Q: The target is an AlpA family transcriptional regulator from the Terrabacteria group, and the sequence may be only one domain of it. What sort of protein is that? Target sequence: MTTSALRPALTAVDIGERLSLNRTSVYRLFSRKNHPLPHVRTGDTGVRVQADTFERWLREEEQMSVGATTSRRRA

A: Regulators of this family are typically small DNA-binding proteins. Here it is simply a surface for a binder to recognize.

Q: The binder is a nanobody, a single antibody domain that binds mainly through three loops, CDR1 to CDR3. Starting binder: QVQLQESGGGLVEAGGSLRLSCLGSGLTSDFLAMGWFRQAPGKEREFVASILLVRGSTNYADSVKGRFTISRDNAKNTVYLQMSSLKPEDTAVYYCAGNTFDGRRVWGQGTQVTVSS

Co-folded model of the target and the binder:
Amino acid sequence: MTTSALRPALTAVDIGERLSLNRTSVYRLFSRKNHPLPHVRTGDTGVRVQADTFERWLREEEQMSVGATTSRRRA
Amino acid sequence: QVQLQESGGGLVEAGGSLRLSCLGSGLTSDFLAMGWFRQAPGKEREFVASILLVRGSTNYADSVKGRFTISRDNAKNTVYLQMSSLKPEDTAVYYCAGNTFDGRRVWGQGTQVTVSS
Repeated sequence: MTTSALRPALTAVDIGERLSLNRTSVYRLFSRKNHPLPHVRTGDTGVRVQADTFERWLREEEQMSVGATTSRRRA
Repeated sequence: QVQLQESGGGLVEAGGSLRLSCLGSGLTSDFLAMGWFRQAPGKEREFVASILLVRGSTNYADSVKGRFTISRDNAKNTVYLQMSSLKPEDTAVYYCAGNTFDGRRVWGQGTQVTVSS
């Protein structure tokens, strides 16, 4: 039993429009190893992201305050 | 493999200006954000400025607000750092960084900026 469904939420489409990203790129944000975009899955429509969560996540990405780990993975 | 190449560092007098460039090689569309960090001898690397490439929004460390401007060249996915009103405390190795869509952080090799008084 969850009560989290009562707030404004963004879909993957909404996020793609806000960031000018195609669907594949948006789903990559959800499944990142480092600093994934927090989301809740819905049974038949995929994904929901709270607007406040999205704004905070974007700000952290904009500030480049996260994602500092495995970047030396190359050869 | 995504790489970053910096240029534009050098020696400049206090009060002067310098423009750093960072080119993302390979598939430059793989970056969500790019930015600049710096590290002075004996200090930890610190954030300077960033730009979210998908929207063009920017962020700056308080110590550089009003003096430094980050920008991008949409045609080349190149990011610039225009530094003005430079102070000796801005002396550092400046690193370009990029956060990929996969959540990896990629670093450039660093470019030395030295501000003499």

A: Numbering runs sequentially along each chain. The target site combines helices and loops: greasy residues such as Leu19, Leu21, Leu29, Trp57 and Met64, basic ones such as Arg18, Arg28 and Arg32, and the acidic pair Glu61 and Glu62. In the starting model, CDR3 lies along the basic part and the 64–68 loop, while CDR1 and CDR2 cover much of the rest. Structures and outcomes alike are computed, not measured: likely, but unverified.

Q: The first step is Met34Val, in CDR1. What happens when this side chain, at the edge of the target's Met64, gets shorter?

A: Predicted binding is essentially unchanged, so Met34 stays. Either residue only grazes Met64, which probably explains why the swap matters so little.

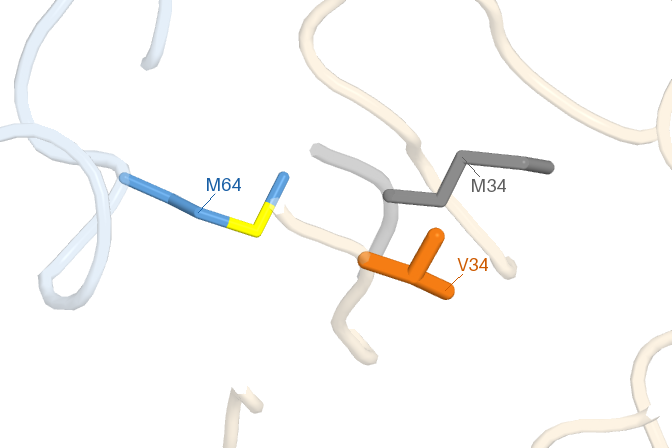
Close-up of Met34Val beside the target's Met64 (blue), with the old side chain in gray and the new one in orange. Dashes in these pictures mark polar contacts in a single prediction; some don't hold up in repeat predictions, and the text doesn't count them.

Q: Next come two CDR3 mutations together, Thr100Asp and Asp102Glu. Residue 100 bonds to the target's Arg32 through its backbone, and Asp102 forms a salt bridge with Arg28. Does the pair help?

A: It outperforms the running best in silico, and both mutations are carried forward. Asp100 keeps the backbone bond, and Glu102 keeps the salt bridge while its backbone adds a hydrogen bond to Asn34. Extra negative charge near Arg28 and Arg32 is a plausible reason, but the two shares can't be separated.

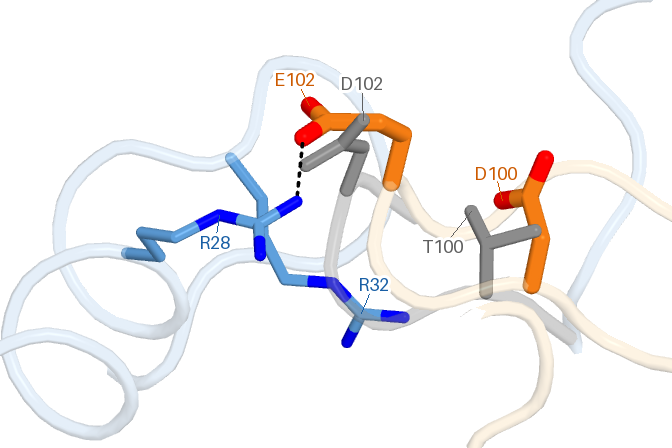
Close-up of Thr100Asp and Asp102Glu near the target's Arg28 and Arg32.

Q: Now Arg55Asn in CDR2 with Arg105Ser in CDR3. Arg55 bonds to the backbone of the target's Arg18 and packs against Leu19; Arg105 bonds to the backbones of Met64 and Val66. Can smaller polar residues stand in?

A: The pair is predicted to bind worse, and neither mutation is kept. Asn55 has only a marginal contact with Arg18. Ser105 bonds instead to the backbones of Gly67 and Ala68, and the Glu102–Arg28 salt bridge disappears. Both replacements are shorter and uncharged, which may cost reach, though the model doesn't say which one hurts more.

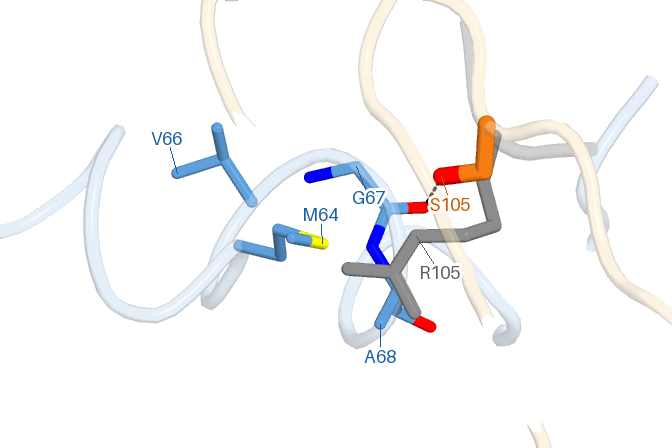
Close-up of Arg105Ser near the target's Met64, Val66, Gly67 and Ala68.

Q: What about Ala33Phe in CDR1 with Ser57Arg in CDR2? Ala33 sits against the target's Met64, and Ser57 hydrogen-bonds to Glu62.

A: This step is far less likely to bind, by the model, and the running best stands. Phe33 moves onto Leu58, Glu61 and Glu62, while Arg57 bonds to the backbone of Arg18 rather than to Glu62. New contacts form, but Ser50 loses Met64 and Leu52 loses Glu62. A bulky ring in place of a tiny side chain may disturb its neighbors, but the pair leaves the blame shared.

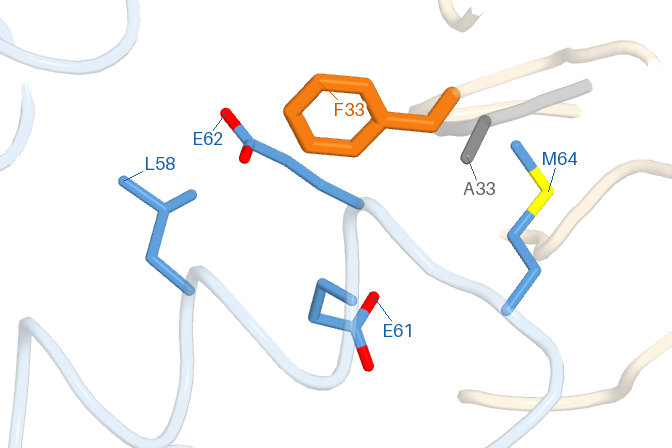
Close-up of Ala33Phe near the target's Leu58, Glu61, Glu62 and Met64.

Q: Gly103Tyr puts a large aromatic residue in CDR3, where glycine lies lightly against the target's Arg32, Asn34, Gly67 and Ala68. Is there room?

A: Tyr103 underperforms in silico, so Gly103 stays. The new side chain does find partners, with hydrogen bonds to Arg32 and Glu61 and packing on Asn34, Met64 and Ala68. Yet the whole pose shifts, and the bonds from Asn99 to Val66 and from Asp100 to Arg32 are lost. The likely problem is size: Tyr103 seems to gain its contacts at its neighbors' expense.

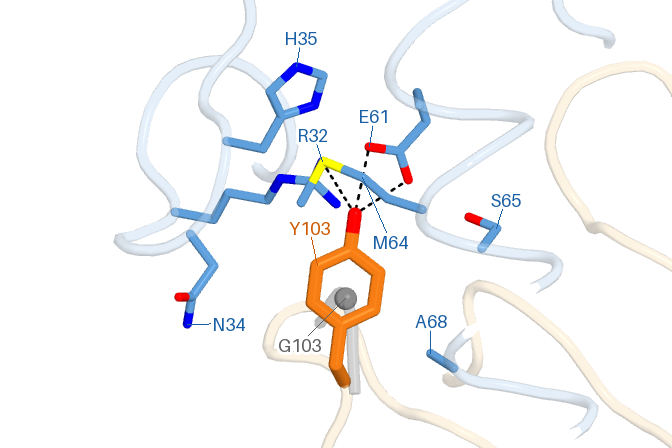
Close-up of Gly103Tyr near the target's Arg32, Asn34, Glu61, Met64 and Ala68.

Q: Leu32Phe, in CDR1, swaps one greasy side chain for a larger, aromatic one. Leu32 rests on the target's Glu61. What does the ring do?

A: Predicted binding is improved, and Phe32 joins the running best. It packs on Leu29, Trp57 and Glu61, a broader and greasier footing that probably accounts for the gain. Arg55 also picks up a salt bridge with Glu62, while Ser57 lets go of that same residue.

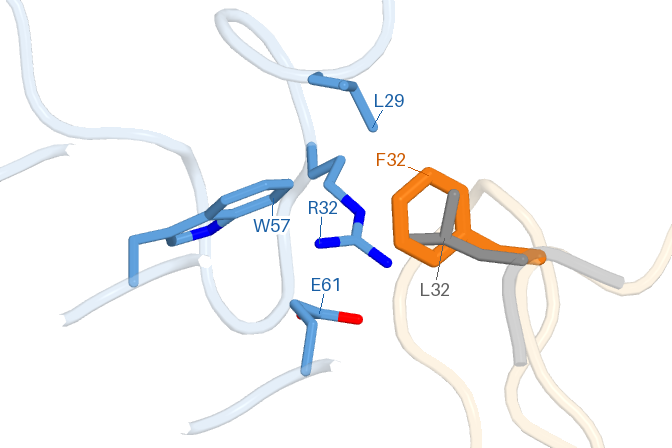
Close-up of Leu32Phe near the target's Leu29, Trp57 and Glu61.

Q: Arg55Asp and Glu102Asn come together next. Arg55 now touches the target's Arg18, Leu19 and Glu62, and Glu102 pairs with Arg28. What if the first reverses its charge and the second loses it?

A: The combination is predicted to be severely damaging, and it is dropped. The model finds no reliable placement for the binder, so there are no new contacts to interpret. Asp55 would face Glu62 with like charge, and Asn102 cannot form a salt bridge with Arg28; either could contribute.

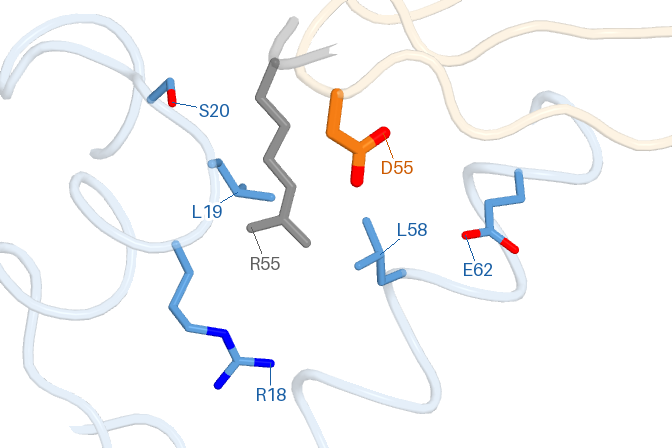
Close-up of Arg55Asp near the target's Arg18, Leu19, Leu58 and Glu62.

Q: Then Phe32Leu with Arg55Asp, which returns position 32 to its original residue and again puts an acid at 55. How does that fare?

A: Much worse than the running best, by prediction, so Phe32 and Arg55 remain. Leu32 keeps Trp57 and Glu61 but loses Leu29, and Asp55 has no lasting contact with the target. Leu32 with Arg55 trailed the Phe32 version by less than this, so Asp55 probably adds harm of its own.

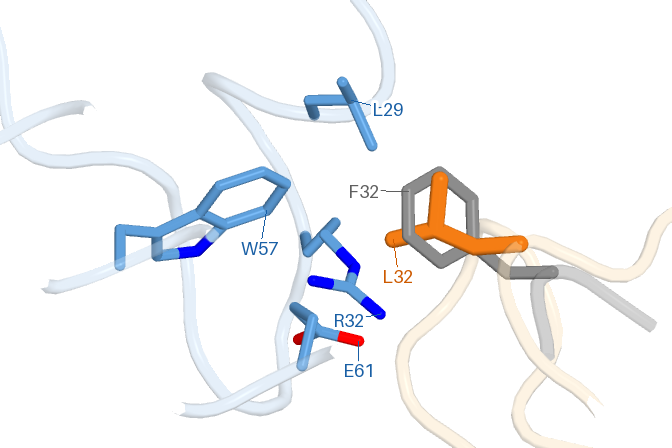
Close-up of Phe32Leu near the target's Leu29, Trp57 and Glu61.

Q: Phe101Asp changes a CDR3 residue that packs on the target's Leu21, Arg28 and Leu29 and makes a backbone bond to Arg32. Could an acid work among those arginines?

A: No, the model expects far weaker binding, and Phe101 is retained. Asp101 merely brushes Arg32, with the packing and the backbone bond both gone. A small charged group cannot replace a greasy ring against the leucines, which likely outweighs any attraction to the arginines.

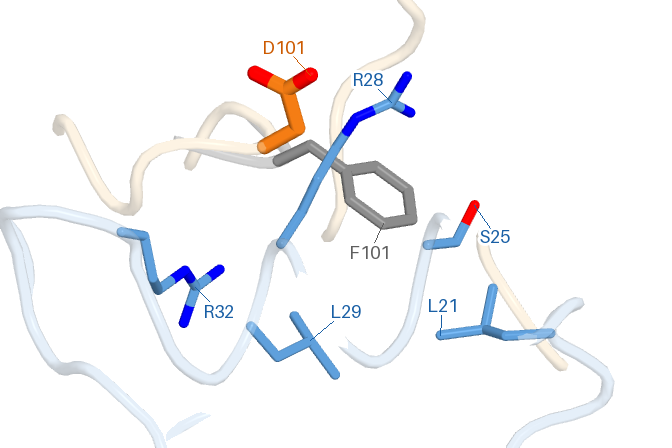
Close-up of Phe101Asp near the target's Leu21, Arg28, Leu29 and Arg32.

Q: Ala97Phe is at the start of CDR3, where alanine only skims the target's Met64. What does a big ring bring there?

A: It is predicted to be highly damaging, and Ala97 stays. Phe97 packs on Ser65, but Ala33 and Ser50 lose Met64, and Arg55 loses its salt bridge with Glu62. The added bulk probably disrupts the surrounding fit.

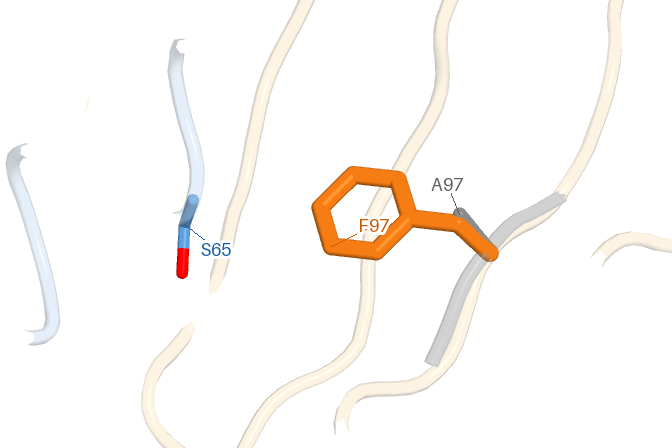
Close-up of Ala97Phe near the target's Ser65, with the old binder laid onto the new pose.

Q: Ser50Phe, in CDR2, replaces a small residue that bonds to the backbone of the target's Glu62 and touches Met64. Is more surface better?

A: Phe50 is less likely to bind, by the model, and isn't adopted. It packs on Glu61, Glu62 and Met64, but it cannot make serine's side-chain hydrogen bond. That loss is a reasonable explanation, alongside the vanished Arg55–Glu62 salt bridge.

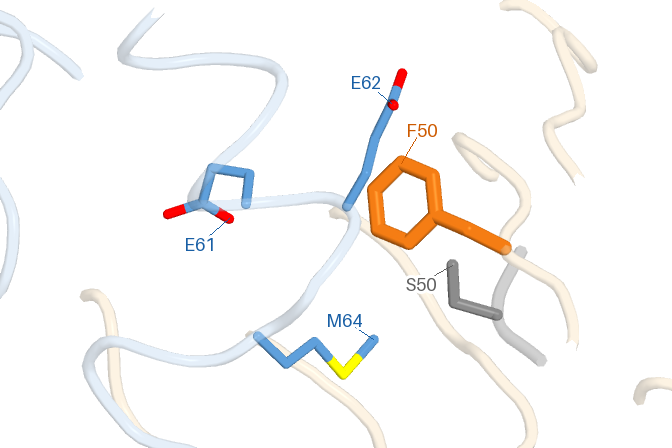
Close-up of Ser50Phe near the target's Glu61, Glu62 and Met64.

Q: Two CDR3 mutations follow, Phe101His and Gly103Gln. Phe101 packs on the target's Leu21, Arg28 and Leu29, and Gly103 shares a backbone-to-backbone hydrogen bond with Ala68. Do polar side chains suit these spots?

A: Together they bind far worse in the prediction, and the running best is unchanged. His101 keeps the backbone bond to Arg32 but none of the packing. Gln103 reaches Glu61, Asn34, Val66 and Gly67, while the bond to Ala68 goes. Losing the greasy contact at 101 is a likely factor, though the pair doesn't isolate it.

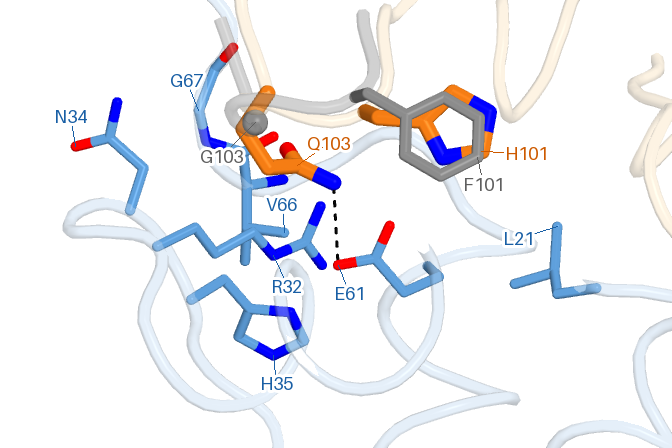
Close-up of Phe101His and Gly103Gln near the target's Leu21, Arg32, Asn34, Glu61 and Gly67.

Q: Phe32His keeps a ring at position 32 but makes it polar. Phe32 packs on the target's Leu29, Trp57 and Glu61. Is a ring enough?

A: It seems not: His32 is far inferior in silico, and Phe32 stays. The histidine hydrogen-bonds to Glu61 but no longer packs on Leu29 or Trp57. A more polar ring is probably a poorer match for that greasy pair.

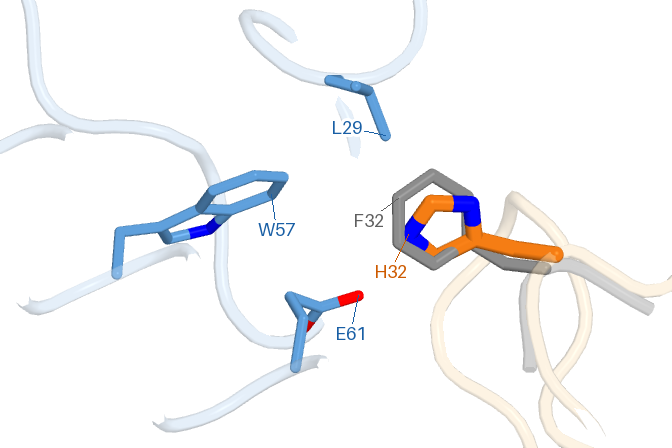
Close-up of Phe32His near the target's Leu29, Trp57 and Glu61.

Q: Arg105Tyr tests CDR3's Arg105 alone. The arginine bonds to the backbones of the target's Met64 and Val66 and packs along the same loop. Can tyrosine take over?

A: Predicted binding is reduced, so the arginine is kept. Tyr105 still packs on Met64 and Gly67 but makes none of arginine's hydrogen bonds, the likeliest cost. Asn99 also swaps its bond to Val66 for one to Glu61.

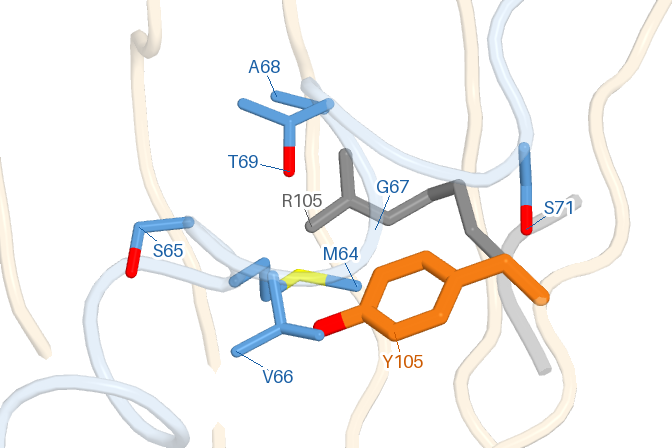
Close-up of Arg105Tyr near the target's Met64, Val66, Gly67, Ala68 and Thr69.

Q: Val54His is in CDR2, where valine packs on the target's Leu21. What does a larger, more polar side chain do?

A: The mutation is predicted to be advantageous and is carried forward. His54 holds Leu21 and adds Ser20, and Phe32 gains Leu19. The longer side chain may simply cover more of the target. The gain comes even though Ala33 loses Met64 and Arg55 loses its salt bridge with Glu62.

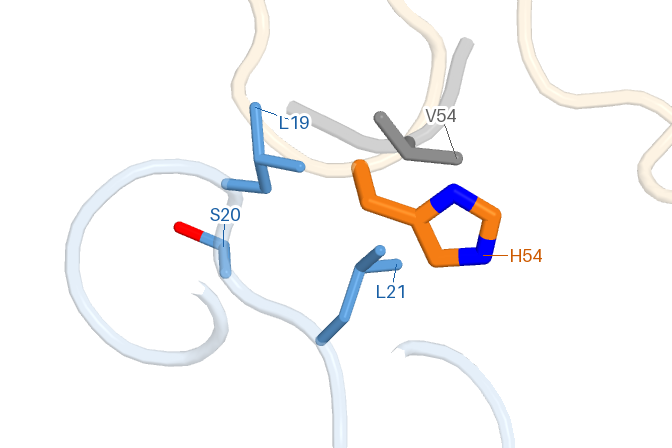
Close-up of Val54His near the target's Leu19, Ser20 and Leu21.

Q: Arg55Glu now pairs with Asp100Trp. Arg55 packs on the target's Leu19, and residue 100 bonds to Arg32 through its backbone. Does this combination work?

A: It badly underperforms in silico and is rejected. Glu55 keeps Leu19 and even gains a salt bridge with Arg18, and Trp100 keeps the backbone bond. The one listed loss, between Gly103 and Ala68, hardly explains so large a drop, and the two mutations can't be told apart.

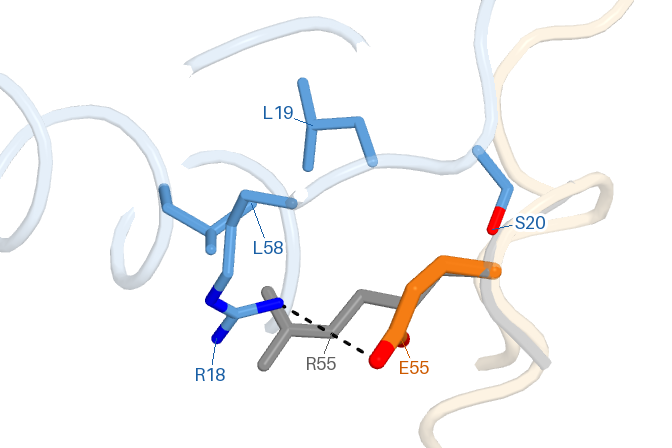
Close-up of Arg55Glu near the target's Arg18, Leu19, Ser20 and Leu58.

Q: Which design is the overall best?

A: It is the starting nanobody with Leu32Phe, Val54His, Thr100Asp and Asp102Glu, and it is predicted to bind far better than the start. Final binder: QVQLQESGGGLVEAGGSLRLSCLGSGLTSDFFAMGWFRQAPGKEREFVASILLHRGSTNYADSVKGRFTISRDNAKNTVYLQMSSLKPEDTAVYYCAGNDFEGRRVWGQGTQVTVSS

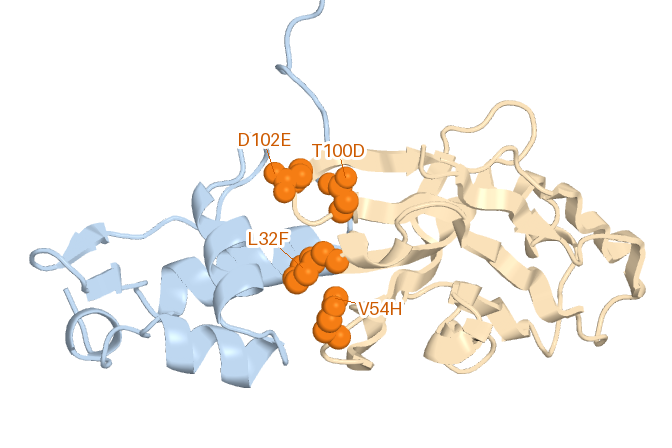
The whole final complex, with the target in pale blue, the binder in pale orange and the changed side chains as orange spheres.

Q: So what does this target want from a binder?

A: The predictions favor greasy aromatic rings at two places: Phe32, over Leu19, Leu29 and Trp57, and Phe101, against Leu21 and Leu29. Polar replacements fare much worse at 32 and, at least for aspartate, at 101. Acids at 100 and 102 suit the arginines nearby, though they arrive together and their shares are unknown. Arg105 is worth keeping for its bonds to the 64–66 backbone, and His54 for its contact with Ser20 and Leu21. Arg55 also looks worth keeping, since every design that replaces it does worse, but it never changes alone.

What to avoid is bulk where the fit is close. Phenylalanine at 50 or 97 and tyrosine at 103 are each predicted to hurt, and phenylalanine at 33 is suspect, having been tried only alongside another mutation. Several of these gain contacts and still lose, so a new contact is worth having only if the old ones survive it.